# Mutating a minibinder against a GT-A superfamily protein

The target is a glycosyltransferase A (GT-A) superfamily protein of the DUF2064 family, from Cyclobacteriaceae.

Target sequence: MNSQNIAIIVFQKNLVLGRVKTRIAQQLGNEKALEIYRVLVQKTHEQLAQLTDWDVFLYYSDFLEAVGWKPKEGKISYRLQKGEDLGAKMRVAFDEVFLEGYQKVLIIGTDCPEITAKILNEAAAELEHHDVVFGPAMDGGYYLLGMKKTQDGLFQNIPWSTDSVLEISIQYLKQNQISFQTIRTLTDIDTAEDWEKYKKSTLFYDERNCC

Starting binder sequence: MIKLHLIAEHLKDKVKIEEIVIDGGKLTVYVAPSTKDENMKELLEFLEANKEELGVKEAEVLRKQ

Every structure and binding outcome here comes from computation, not measurement.

## 1. K3R/L4I/D23N

What do conservative mutations in the binder's N-terminal loop and first strand achieve?

Prediction: The candidate scores level with the starting design, which remains the current lead. Neither Lys3 nor Arg3 holds a target contact. Ile4 rests against target Ala66 as leucine does, and Asn23 against target Lys75 as aspartate does. Binder Ile22 loses contact with target Tyr78 at no evident cost.

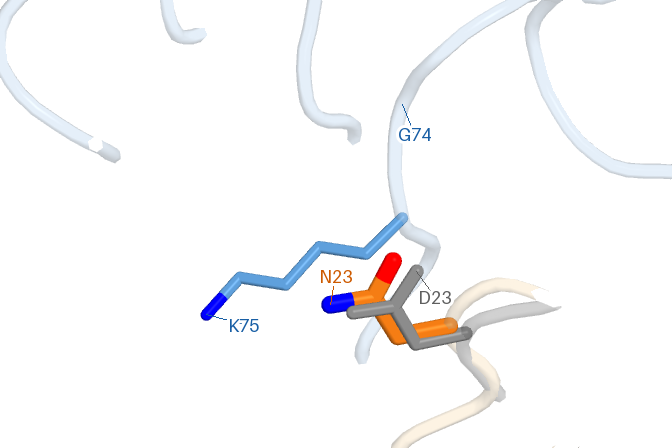
D23N beside target Gly74 and Lys75, with the old side chain gray, the new one orange and target residues blue. Here and below, any dashes link polar atoms that lie close in one sampled model; the text follows the consensus of the predictions, so the two can differ.

## 2. I17R/E18M/I20W

How does the binder respond to mutations in and just before its first strand?

Prediction: The modelled interaction gets far weaker, and the mutations are dropped. In the current lead, Ile17 and Ile20 lie against target Leu64, and Ile20 also meets target Tyr78 through packing and a backbone hydrogen bond. Binder Glu18 is peripheral. The candidate cannot be placed reliably; added charge and bulk may disrupt this hydrophobic patch.

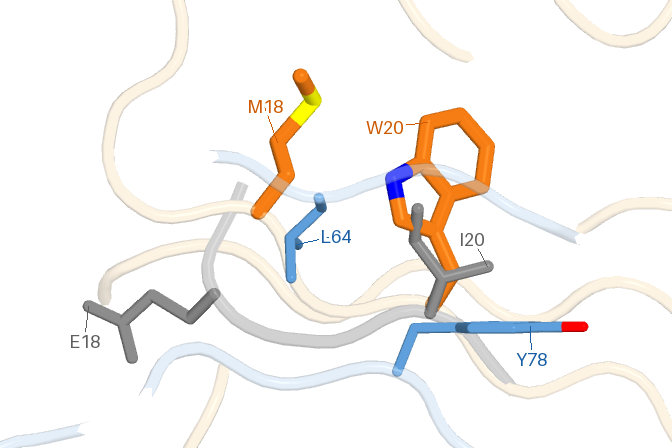
I20W and E18M laid onto the earlier design's pose, near target Leu64 and Tyr78.

## 3. H5N/M40K

What follows from asparagine in the binder's N-terminal loop and lysine in its second helix?

Prediction: Predicted affinity holds steady, and the current lead stays. His5 only grazes target Leu64 and Glu65, and Asn5 is similarly marginal beside target Phe63 and Glu65. Binder position 40 has no lasting contact either way.

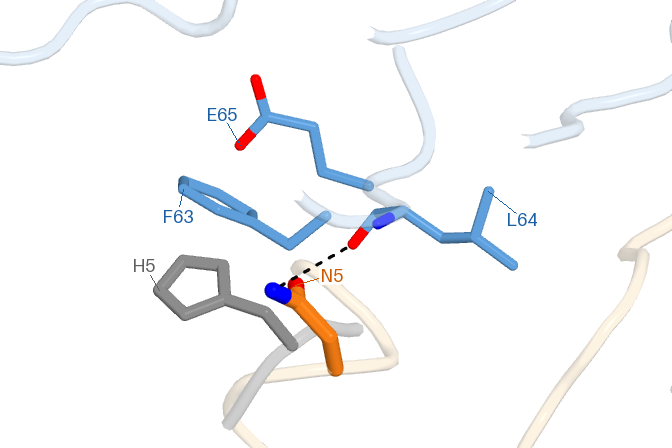
H5N near target Phe63, Leu64 and Glu65.

## 4. H5K/V21Y

What if binder position 5 takes lysine while the first strand gains a tyrosine?

Prediction: This candidate scores far below the current lead and is discarded. His5 and Val21 start with only glancing contacts, Val21 along target Lys75, Ile76 and Ser77. A large ring might crowd the paired strands, but no dependable model of the complex emerges, and neither mutation is tested alone.

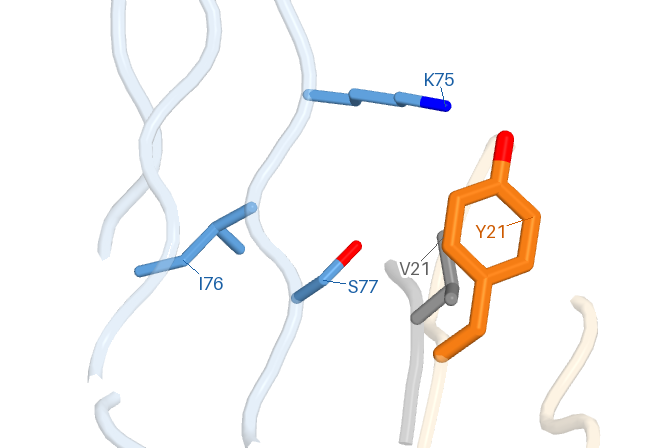
V21Y beside target Lys75, Ile76 and Ser77.

## 5. G25D/L47N

Does it matter if two binder residues without steady target contacts become more polar?

Prediction: The modelled interaction gets stronger, making this the current lead. Asp25, in the loop after the first strand, brushes the oppositely charged target Lys70, while Asn47 in the second helix stays off the interface.

Elsewhere, binder Met1 now meets target Val41, Lys3 meets target Glu65, and Ile2 forms a backbone hydrogen bond with target Gly68, although Ile22 leaves target Tyr78. The newly engaged N-terminus may explain the gain, but which mutation brings it about is unclear.

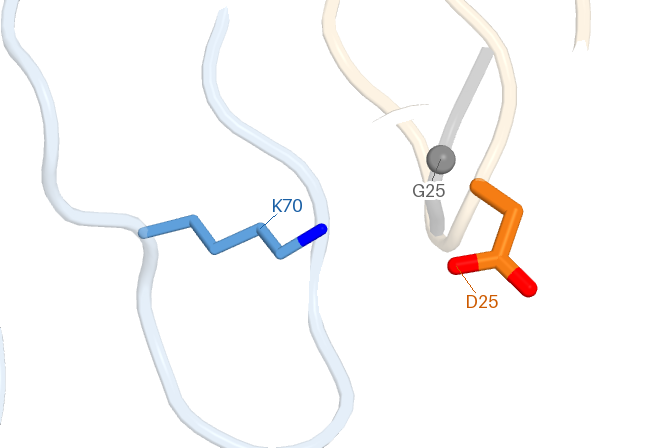
G25D near target Lys70.

## 6. E18R/D23N

How does replacing two acidic residues on the binder's first strand play out?

Prediction: The result is about even, so neither mutation is kept. Arg18 skims target Leu64 and Tyr78 just as glutamate does, and Asn23 preserves the contact with target Lys75. Binder Glu19 adds a hydrogen bond to target Ser77. Neither of the removed negative charges appears essential.

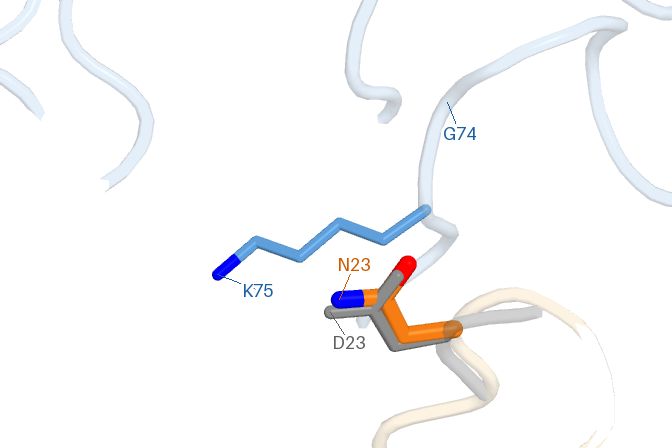
D23N next to target Gly74 and Lys75.

## 7. I17T/D23P

What happens with threonine before the binder's first strand and proline within it?

Prediction: Predicted affinity decreases sharply, and the current lead stands. Ile17 and Asp23 normally lie against target Leu64 and Lys75, respectively, but the candidate has no trustworthy placement. Threonine offers less hydrophobic surface, while proline lacks a backbone NH and could distort the strand. Either or both may be responsible.

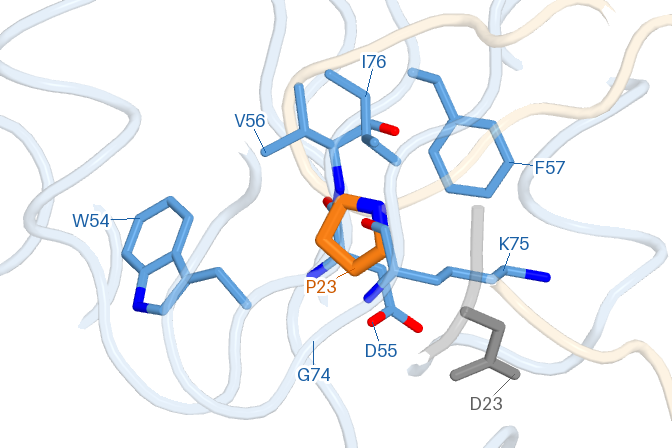
D23P laid onto the earlier design's pose, with target residues including Trp54, Phe57, Lys75 and Ile76.

## 8. K3R/I20W

How do larger side chains fare at two of the binder's contact positions?

Prediction: The pair is predicted to destabilize the complex and is set aside. Arg3 loses the salt bridge that Lys3 makes to target Glu65. Trp20 retains isoleucine's packing and backbone bond with target Tyr78 and also reaches target Ala66.

However, binder Ile2 and Leu4 lose their backbone bonds to target Gly68 and Ala66. The bulky indole may displace the N-terminal loop, though Arg3 could contribute.

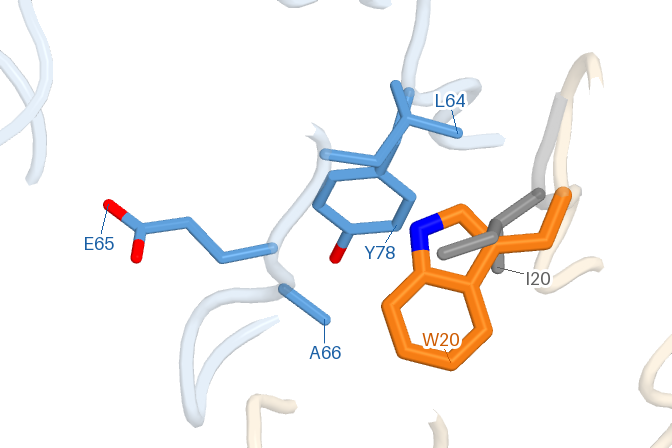
I20W among target Leu64, Glu65, Ala66 and Tyr78.

## 9. S34G

What does glycine do in a binder loop away from the interface?

Prediction: The modelled interaction is essentially unchanged, and Ser34 stays. Neither residue engages the target. Binder Met1 lets go of target Val41, and Lys3 of target Glu65, suggesting that these contacts are dispensable.

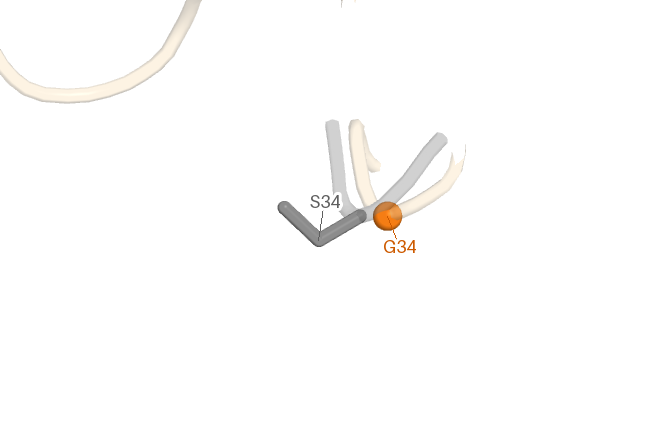
S34G, with no target residue close enough to draw.

## 10. I17R/I22M

What comes of exchanging two binder isoleucines for longer side chains?

Prediction: The candidate comes out behind in the prediction and is not kept. Arg17 only skirts target Leu64, where Ile17 makes firm contact. Met22 keeps the strand's backbone bond to target Ile76 and adds packing there. Binder Met1 and Lys3 lose the same contacts as in candidate 9, where that was harmless, so poorer hydrophobic contact at position 17 is a plausible but unproven cause.

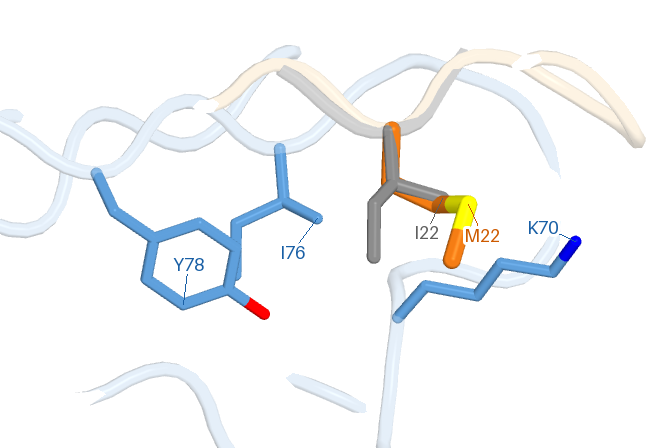
I22M near target Lys70, Ile76 and Tyr78.

## 11. V21S

How does a small polar residue suit the binder's first strand?

Prediction: Predicted affinity decreases, so Val21 is retained. Serine replaces valine's light touch on the target strand with a hydrogen bond to target Ser77. Meanwhile, the binder's first three residues lose contacts with target Val41, Gly68 and Glu65. Serine favors strand structure less than valine does, which may outweigh the new bond.

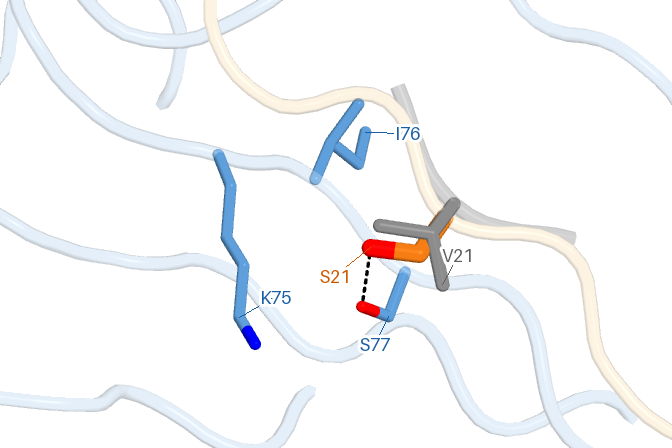
V21S alongside target Lys75, Ile76 and Ser77.

## 12. I2K

What is the effect of another positive charge near the binder's N-terminus?

Prediction: The candidate scores above the current lead and replaces it. Lys2 makes the same backbone hydrogen bond to target Gly68 as Ile2, and binder Ile20 gains contact with target Ala66. Lysine may suit an exposed position better, but its own contacts do not explain the improvement.

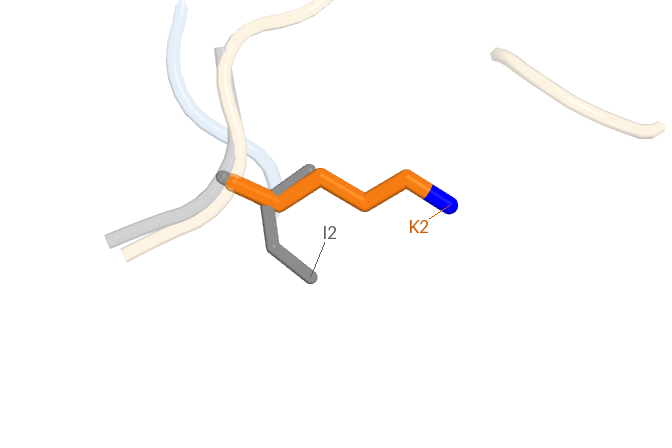
I2K, with no target residue near enough to be shown.

## 13. I17L/E19D

Are close chemical relatives interchangeable around the start of the binder's first strand?

Prediction: The modelled interaction gets weaker, and both mutations are dropped. Leu17, like Ile17 in the current lead, only grazes target Leu64. Asp19 keeps glutamate's salt bridge to target Arg79. Binder Ile20 trades target Ala66 for Leu64, while binder Leu6 picks up Ala66. The shorter acid may shift the strand, but the contacts reveal no clear cause.

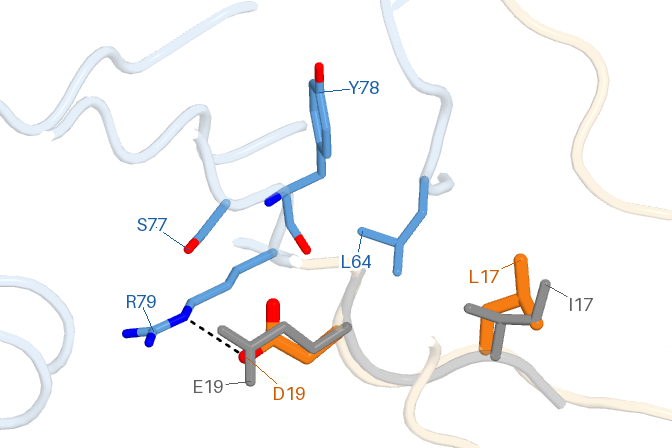
E19D and I17L with target Leu64, Ser77, Tyr78 and Arg79.

## 14. H5N/L6I/N39D

What results from two mutations in the binder's N-terminal loop and one in its second helix?

Prediction: Together they are predicted to stabilize the complex, and the candidate becomes the current lead. Ile6 settles against target Ala66, which Leu6 scarcely reaches. Binder positions 5 and 39 lack steady contacts before and after. A closer hydrophobic fit at position 6 is the simplest explanation, although L6I is not tested alone.

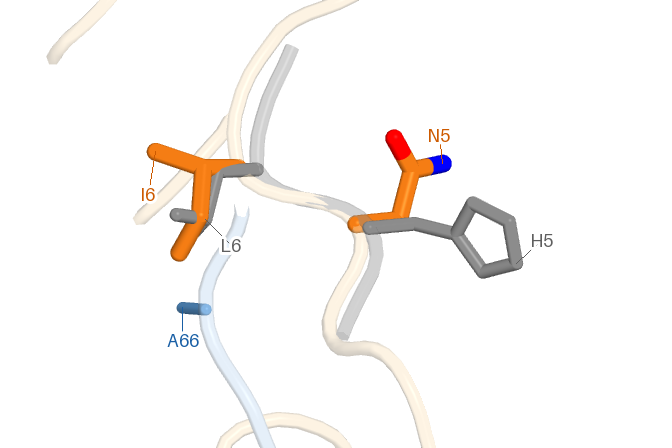
L6I and H5N near target Ala66.

## 15. I6V/K16E/A32S

Does shortening binder residue 6, alongside two other loop mutations, make a difference?

Prediction: The candidate roughly ties with the current lead, which is kept. Val6 loses isoleucine's contact with target Ala66, and binder positions 16 and 32 remain off the interface. That contact therefore seems optional, casting doubt on it as the explanation for candidate 14.

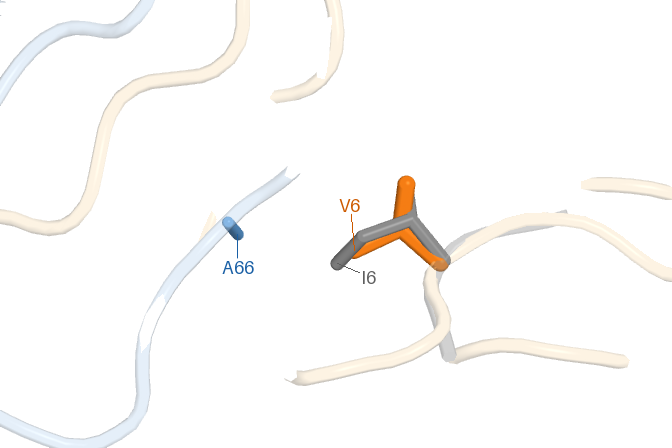
I6V near target Ala66.

## 16. L4K

How does lysine fare at position 4 of the binder's N-terminal loop?

Prediction: It scores below the current lead, so Leu4 stays. Leucine nestles against target Ala66, Val67 and Gly68 and forms a backbone hydrogen bond with Ala66. Lysine merely brushes Ala66, and binder Met1 loses target Val67. This nonpolar stretch appears to need a hydrophobic partner to hold the loop in place.

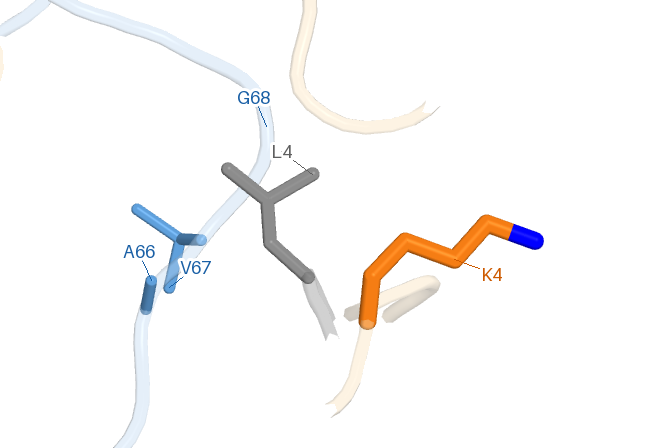
L4K beside target Ala66, Val67 and Gly68.

## The final design

Candidate 14 is the best overall. It carries I2K/H5N/L6I/G25D/N39D/L47N and comes out far ahead of the starting design in the prediction, with a confidently modelled interface.

Final sequence: MKKLNIIAEHLKDKVKIEEIVIDGDKLTVYVAPSTKDEDMKELLEFNEANKEELGVKEAEVLRKQ

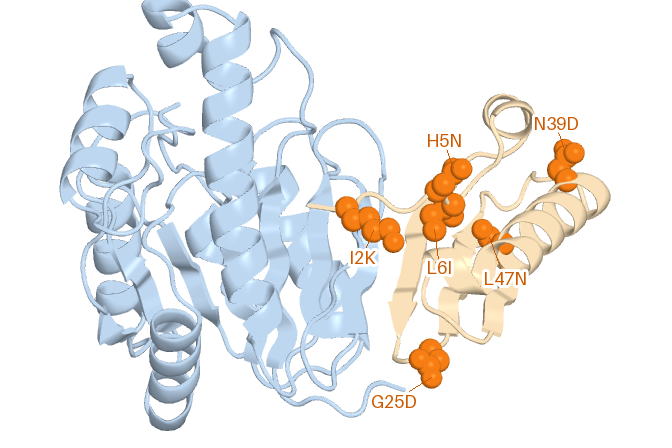
The whole final complex, with the target pale blue, the binder pale orange and side chains that differ from the start as orange spheres.

## What this target wants from a binder

The predictions favor a binder strand paired with the target's, through backbone bonds from Ile20 to target Tyr78 and from Ile22 to target Ile76. Moderately sized hydrophobic residues, Ile17 and Ile20, cover target Leu64, and Glu19 forms a salt bridge with target Arg79. Binder position 21 does best with valine among the residues tried, while position 23 accepts aspartate or asparagine against target Lys75.

They also favor an N-terminal loop lying along target Glu65 to Gly68. Hydrophobic Leu4 appears to anchor it, supported by backbone bonds from binder positions 2 and 4, with lysine preferred to isoleucine at position 2. Binder Met1, Lys3 and Ile6 add contacts, some of which can disappear without a predicted penalty. Asp25 and Asn47 are favored as a pair, despite little direct contact.

The clearest mutations to avoid are L4K and V21S, each of which lowers predicted affinity alone. Replacing binder Ile17, or introducing Asp19, Trp20, Tyr21 or Pro23, is also suspect, though that evidence comes only from combined mutations.